User: The target is a chitin-binding type-2 domain-containing protein from Onchocercidae.

Target sequence: MDGHTAMVLKSISDQECPEPNGLFPHPTDCHLFIFCGNSNAYVKQCPANTFFNDAIKVCDHMTNAPDTCK

Starting minibinder: PIKVWKGKTENYLIMFILEPKTLMKITYDKKVKKLIIVLIEEEEGVPFGEGMEEYLDEVAEKLGMEKEEVSEEELKEKIEEFEEEIKEEQ

Computed backbone of the complex, before any changes:
């Protein structure tokens, strides 16, 4: 395995965009969200001690996080 | 032109700022009194454009946010207004 193949897999593990553009929750990590631009998916990380609150489409403080988000 | 969405919910003050190559999301959580700023810059090959604006328009409609098109000078005024609203919540 070369390094660029590993990076591609890591960076596109959630590349399926529900819509061509937008911000969407990451399927397995509440501290990440998916940025979609023209159907290209990019995983982005919320700032420390925050999670992606899909109801308002912002990174929010962990005090408001559901029990499933650590 | 710079696009700004601004709104309030029960627990948050929220502002989205869309420029040609960046999206800035500013959220003030009224309950814990903390400000969160997230900056998303254009990735190579993934331009911001009408698609992201249309998406944010839909989000803003659901959240009851108001949209304005502003100049750079007007943006400074909008940010100052947002900062003053935060002080009122403190």
């Amino acid at each position: 395995m070369d390094g660029h193949t590993a990076m591609v897999l890591k960076s596109i593990s959630d590349q399926e965009c529900p819509e061509p553009n937008g911000l969407f929750p990451h399927p397995t990590d509440c501290h990440l969200f998916i940025f979609c631009g023209n159907s290209n998916a990019y995983v982005k990380q919320c700032p420390a001690n925050t999670f992606f609150n899909d109801a308002i489409k912002v990174c929010d403080h962990m005090t408001n996080a559901p029990d499933t988000c650590k | 032109p710079i696009k700004v969405w601004k709104g309030k919910t029960e627990n948050y003050l929220i502002m989205f700022i869309l420029e040609p190559k960046t999206l800035m999301k500013i959220t003030y959580d009224k309950k814990v009194k903390k400000l969160i700023i997230v900056l998303i810059e254009e990735e190579e090959g993934v331009p911001f454009g009408e698609g992201m604006e249309e998406y944010l328009d839909e989000v803003a409609e659901k959240l009851g946010m108001e949209k304005e098109e502003v100049s750079e000078e007007e943006l400074k005024e909008k940010i100052e207004e947002f900062e003053e609203e935060i002080k009122e919540e403190q």

Advisor: All structures and binding changes here are a computational model's predictions, not measurements.

User: What does F48Y do, in a binder loop?

Advisor: Predicted affinity is essentially unchanged, so the starting sequence remains the working design. Phe48 rests against target Phe35, whereas tyrosine, with its added hydroxyl, finds no steady partner. Binder Val46 also loses touch with Phe35, so these contacts appear dispensable.

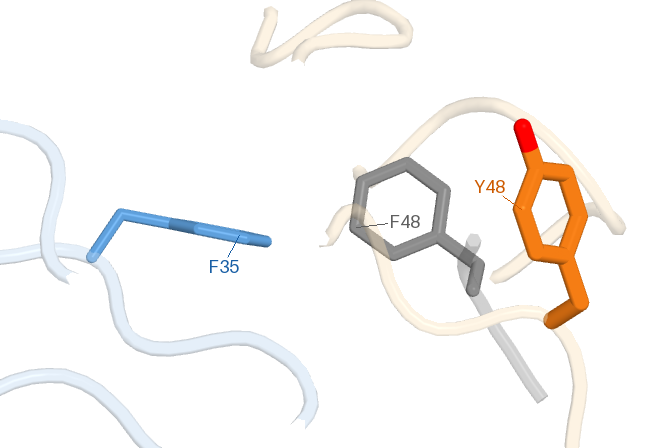
F48Y near target Phe35, with the old side chain gray, the new one orange and target residues blue. In every panel, a dashed line is a polar contact in that particular model; the text follows the consensus of the predictions, so the two can differ.

User: And F48M?

Advisor: This variant is also computed to be neutral, and Phe48 stays. Methionine takes over the contact with target Phe35, so a flexible nonpolar chain seems to serve as well as a ring here.

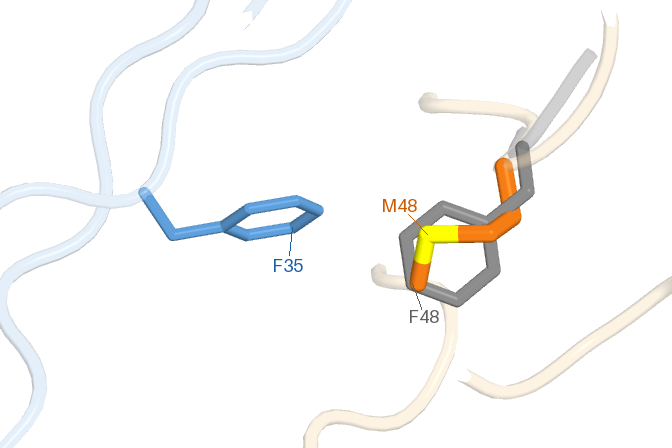
F48M beside target Phe35.

User: What about D29S, on the binder's third strand?

Advisor: Predicted affinity rises, and this variant becomes the working design. Asp29 forms a hydrogen bond with target Asn64 but sits near the negative charge of target Asp60. Serine keeps the bond and drops the charge, which probably relieves repulsion. Binder Ile40 also gains contact with target Leu23.

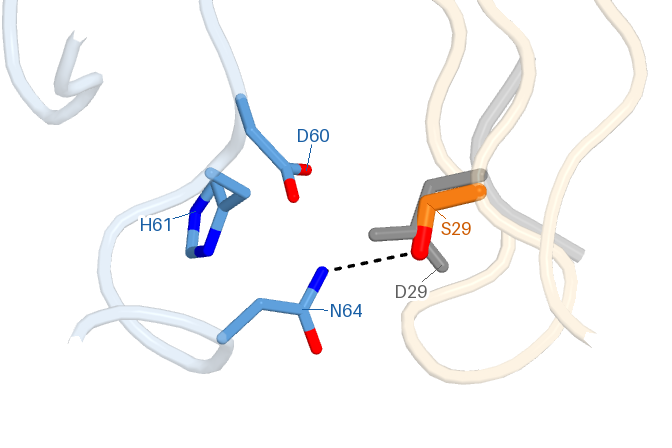
D29S with target Asp60, His61 and Asn64.

User: How does the loop change V46S fare?

Advisor: It leaves predicted binding about level and is not kept. Val46 lies against target Gly37 and Tyr42. Serine touches both and adds hydrogen bonds to the target's Gly37 backbone, Asn40 and Tyr42. Elsewhere, binder Lys25 gains contact with target Val58, while binder Ile40 loses target Phe35. The new bonds may only replace those the polar groups would make with water.

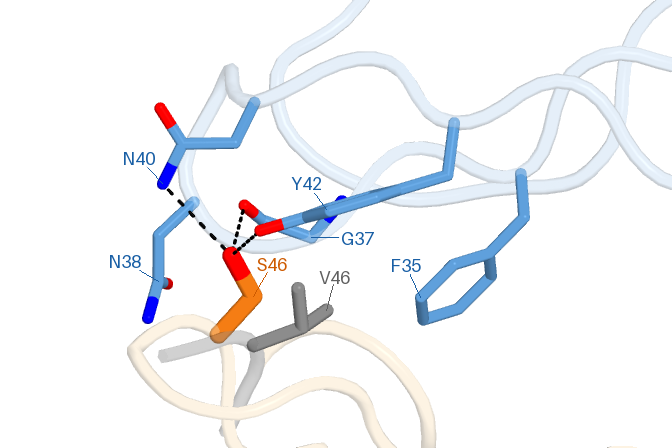
V46S among target Phe35, Gly37, Asn38, Asn40 and Tyr42.

User: Does K78F, in the binder's second helix, make a difference?

Advisor: No appreciable one is predicted, and Lys78 stays. Neither lysine nor phenylalanine makes steady contact with the target from here, so the added nonpolar surface has no partner across the interface.

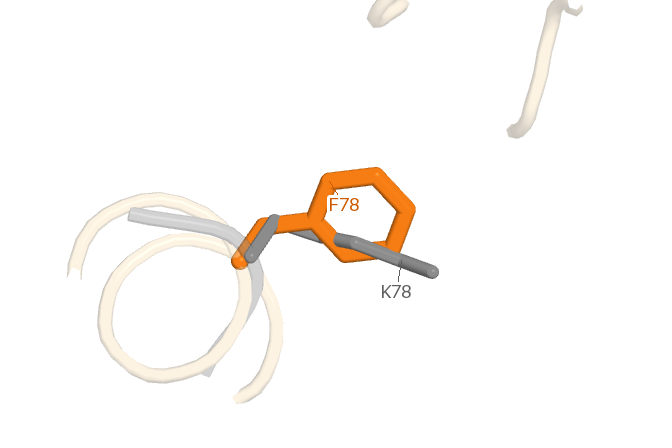
K78F, with the old binder laid onto the new pose and no target residue close enough to draw.

User: What happens with Y55V, in the first helix?

Advisor: The variant is a poorer predicted binder and is set aside. Tyr55 spreads across target Asn21, Gly22, Leu23, Phe24 and Lys57, with hydrogen bonds to the Leu23 backbone and to Lys57. Valine reaches only Asn21 and Gly22. Binder Ile40 also loses target Leu23, and binder Met52 loses target Gly22. A short branched side chain apparently cannot replace the ring's reach and its hydroxyl.

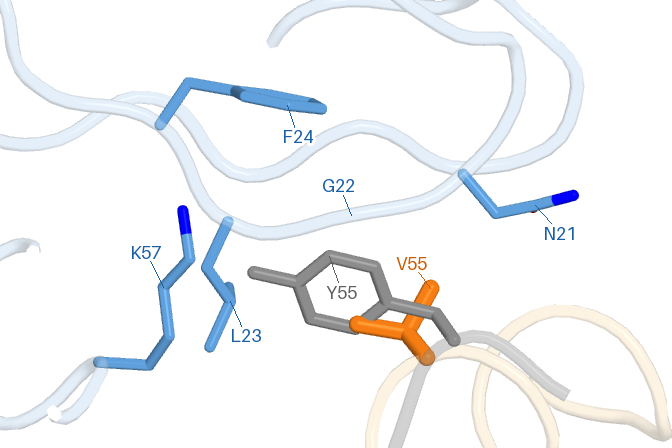
Y55V with target Asn21, Gly22, Leu23, Phe24 and Lys57.

User: And T27S, on the third strand?

Advisor: It is predicted to strengthen binding, so it joins D29S in the working design. Serine lacks threonine's methyl group, yet both touch target Val58, and binder Ile40 loses its contact with target Leu23. The contacts do not explain the gain.

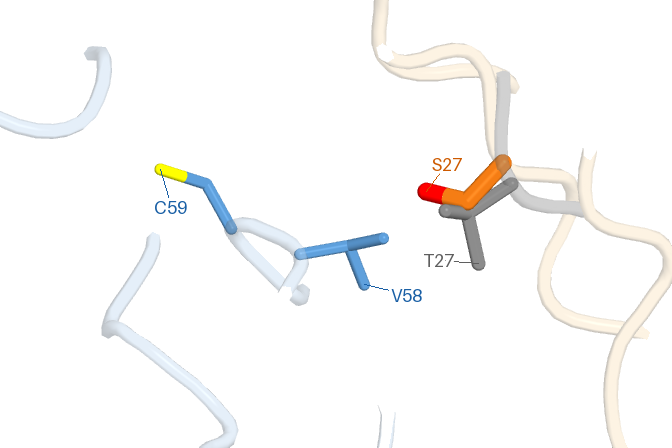
T27S beside target Val58 and Cys59.

User: What does K25L do on that same strand?

Advisor: Predicted affinity rises sharply, and the change is carried forward with D29S and T27S. Both lysine and leucine touch target Leu23. Binder Met52 gains contact with target Asn21, while binder Ile36 loses target Asp60. The likely benefit is chemical: leucine offers a greasy neighbor a fully nonpolar surface, without the cost of drawing a charged group away from water.

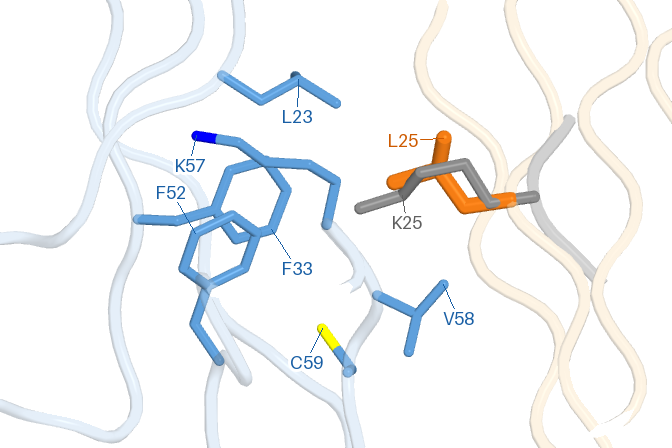
K25L with target Leu23, Phe33, Phe52, Lys57, Val58 and Cys59.

User: How about I14A, on the second strand?

Advisor: It is computed to be strongly unfavorable, so Ile14 stays. Isoleucine leans on target Ile56, and alanine's lone methyl makes no steady contact. Shortening the side chain probably leaves a gap in the nonpolar cover over Ile56.

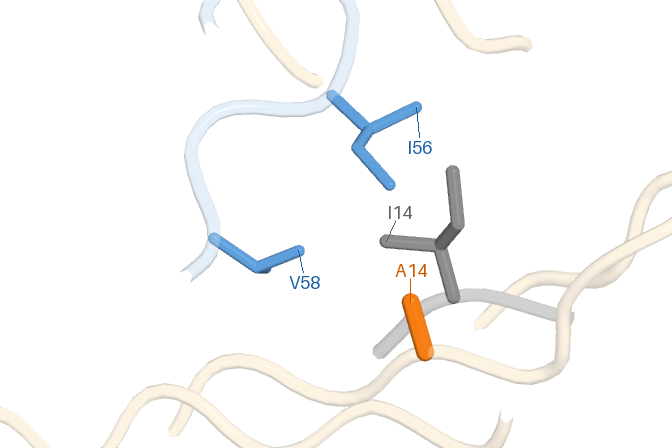
I14A near target Ile56 and Val58.

User: What about L23V, on the binder's third strand?

Advisor: Predicted affinity falls, and the working design keeps leucine. Binder Leu23 only grazes the target's own Leu23, and the shorter valine has no steady target contact. That light touch may matter, or leucine may support neighboring binder side chains; the contacts cannot settle which.

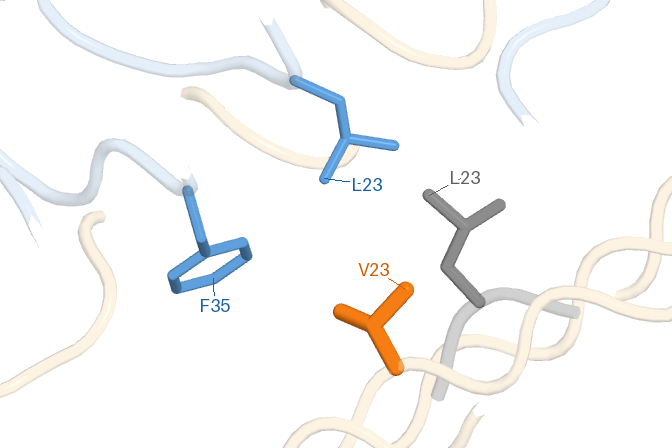
Binder L23V near target Leu23 and Phe35.

User: And L63M, in the first helix?

Advisor: Predicted binding holds about steady, so the change is not adopted. Methionine meets target Ile56 just as leucine does, which suggests that either medium-sized nonpolar chain suits this spot.

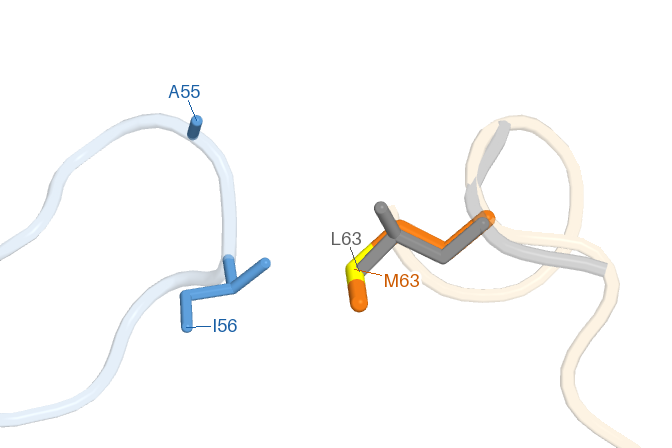
L63M beside target Ala55 and Ile56.

User: What does M52Q do, earlier in that helix?

Advisor: It is computed to be neutral, and Met52 remains. Methionine lies against target Asn21, Gly22 and Phe35. Glutamine still touches Asn21 and Phe35, and its amide forms hydrogen bonds with Asn21 and the target backbone at Gly22 and Cys36. These may just offset the cost of burying a polar group.

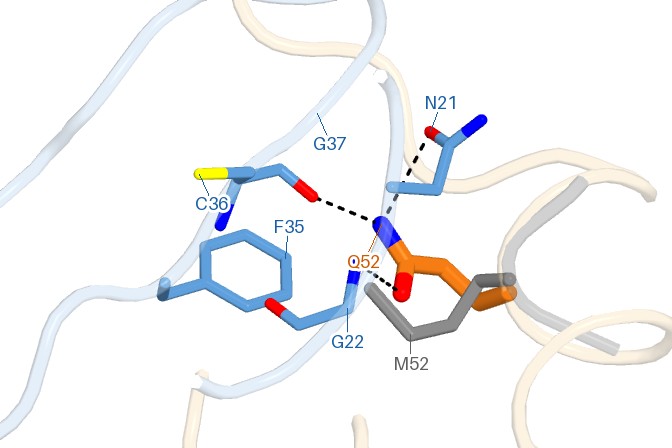
M52Q with target Asn21, Gly22, Phe35, Cys36 and Gly37.

User: How does F16E fare, on the second strand?

Advisor: It is predicted to weaken binding greatly and is dropped. In the working design, Phe16 only brushes target Ile56, Lys57 and Val58. With glutamate, the complex cannot be placed with confidence, so no new contacts can be trusted. A charge may be poorly tolerated beside this largely nonpolar stretch, though losing the ring could be enough.

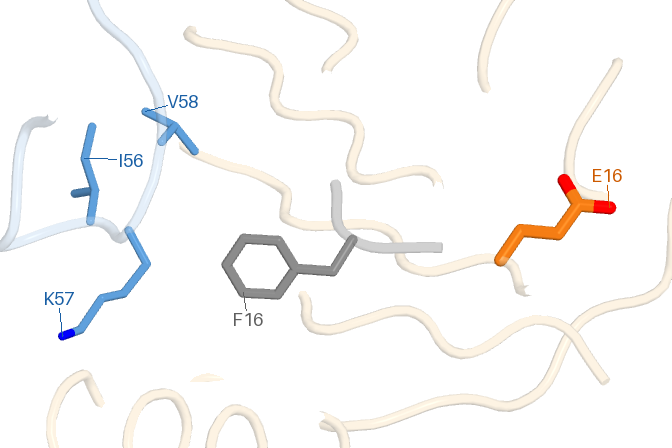
F16E, with the variant laid onto the earlier design's pose, near target Ile56, Lys57 and Val58.

User: And F16M?

Advisor: This too is a much poorer predicted binder, so Phe16 stays. Methionine makes no steady target contact. Binder Leu25 also loses target Leu23, and binder Ile36 loses target Thr50. Being nonpolar is evidently not enough, and the ring may brace the surrounding interface.

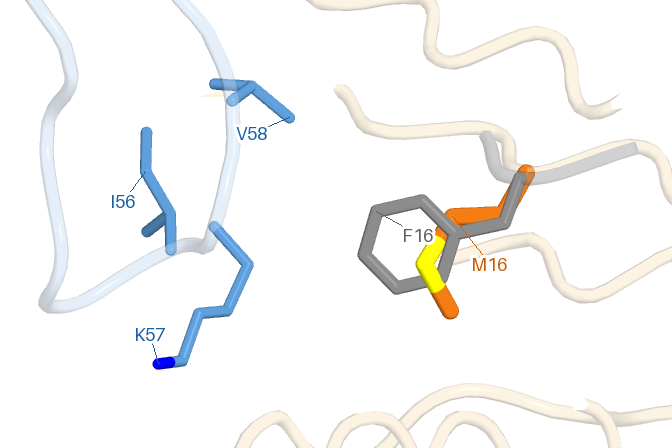
F16M near target Ile56, Lys57 and Val58.

User: What happens with L25Y?

Advisor: Predicted affinity falls steeply, and Leu25 is retained. Tyrosine keeps leucine's contact with target Leu23, extends to Val58 and Cys59, and forms a hydrogen bond with the Cys59 backbone. Binder Tyr55 still touches target Lys57 but loses its hydrogen bond to it. Binder Met52 loses target Asn21, while binder Ile36 regains target Asp60. The bulky ring seems to make its contacts at the expense of the fit nearby.

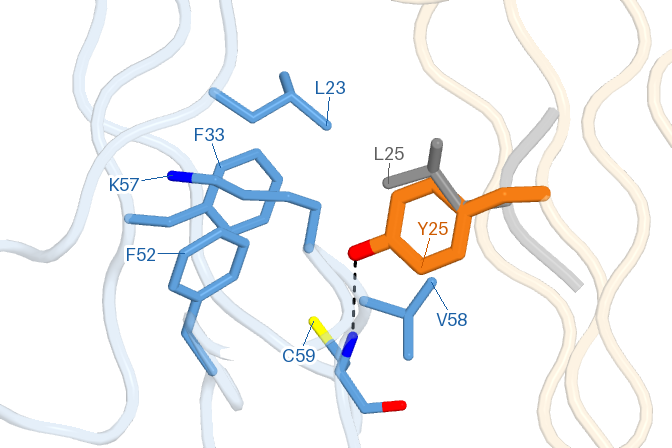
L25Y with target Leu23, Phe33, Phe52, Lys57, Val58 and Cys59.

User: What about Y55E?

Advisor: The change is computed to be unfavorable and is not kept. Glutamate touches target Asn21 and Gly22, but gives up tyrosine's hydrogen bonds and its contacts with target Leu23 and Phe24. It also brings a negative charge near target Glu19, and binder Met52 loses target Asn21. Both lost contact and repulsion could contribute.

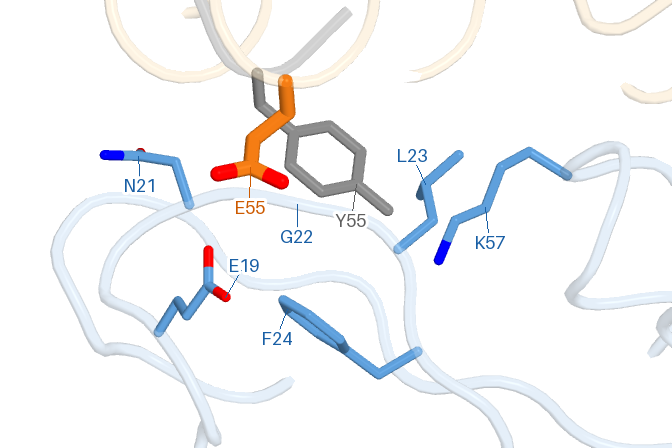
Y55E with target Glu19, Asn21, Gly22, Leu23, Phe24 and Lys57.

User: And the opposite charge, Y55K?

Advisor: It is likewise predicted to weaken binding, so Tyr55 stays. Lysine forms a salt bridge with target Glu19 and touches Asn21 and Gly22, but forfeits the same contacts as glutamate, including that of binder Met52. Since valine and both charges all fall short, the common cause is probably the missing tyrosine ring and hydroxyl.

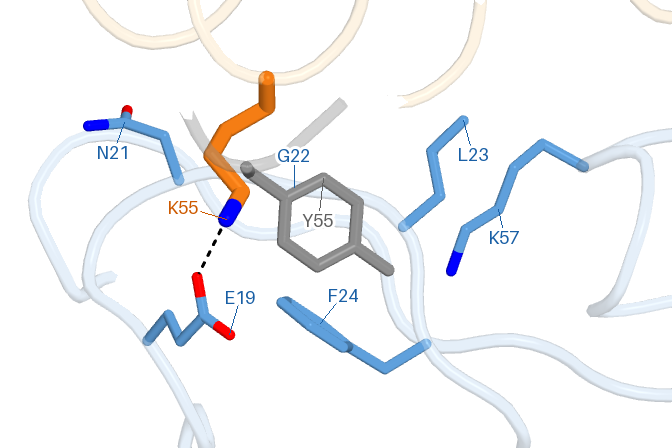
Y55K with target Glu19, Asn21, Gly22, Leu23, Phe24 and Lys57.

User: How does F16H do?

Advisor: Predicted affinity falls a long way, and the working design is unchanged. Histidine makes no steady target contact. Binder Val32 also loses target Thr63, and binder Tyr55 no longer rests against target Leu23. A smaller, more polar ring fails as glutamate and methionine do, suggesting that phenylalanine's shape and nonpolar character both matter, though its light contacts alone do not explain such large losses.

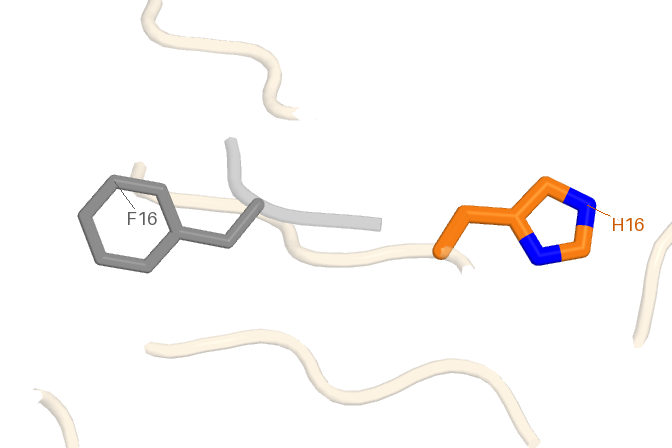
F16H, with the old binder laid onto the new pose and no target residue close enough to draw.

User: And L25F?

Advisor: It is a poorer predicted binder, so leucine stays. Phenylalanine touches target Leu23 as leucine does and also reaches target Phe33 and Val58. The penalty is smaller than with tyrosine, but both rings appear too bulky or rigid here, despite touching more of the target.

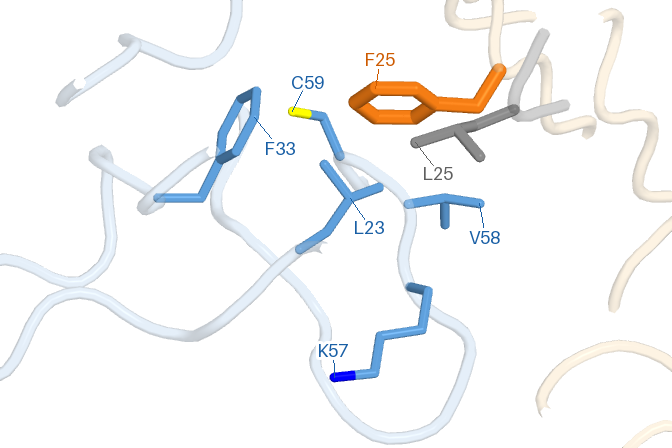
L25F with target Leu23, Phe33, Lys57, Val58 and Cys59.

User: Which design is best overall?

Advisor: The one carrying K25L/T27S/D29S. It is a far better predicted binder than the start, and its interface is modelled with confidence.

Final sequence: PIKVWKGKTENYLIMFILEPKTLMLISYSKKVKKLIIVLIEEEEGVPFGEGMEEYLDEVAEKLGMEKEEVSEEELKEKIEEFEEEIKEEQ

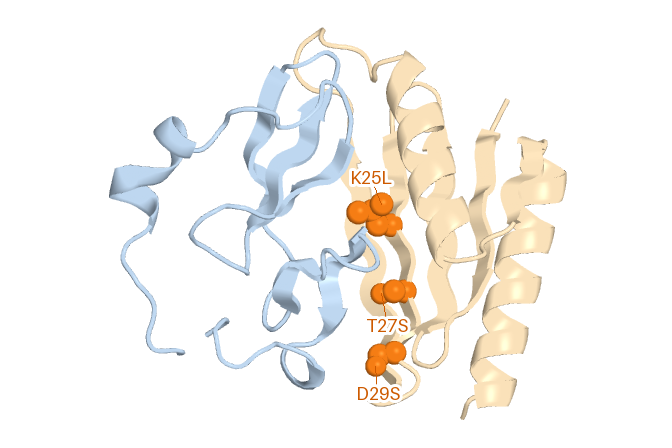
The final complex, with the target pale blue, the binder pale orange and the side chains that differ from the start as orange spheres.

User: What does this target want from a binder?

Advisor: The predictions favor closely fitted nonpolar side chains around target Leu23 and the stretch from Ile56 to Val58. On the binder, that means leucine at 25, isoleucine at 14, phenylalanine at 16 and leucine at 23. They also favor tyrosine at binder position 55, covering target Asn21 through Phe24 and bonding to the Leu23 backbone and Lys57. Small, uncharged serine is preferred at binder position 27, beside target Val58, and at 29, where it bonds to target Asn64.

Binder Ile36, Val38 and Ile40 extend the interface over target Thr50, Cys59, Pro47, Phe33 and Phe35, though no variant tests them. Binder positions 46, 48, 52, 63 and 78 accept the replacements tried with little predicted effect.

The predictions argue against a negative charge facing target Asp60, lysine or an aromatic ring at binder position 25, shorter side chains at 14 or 23, and replacing Phe16 or Tyr55. In these variants, added hydrogen bonds or a salt bridge never raise predicted affinity, whereas removing a poorly placed charge does.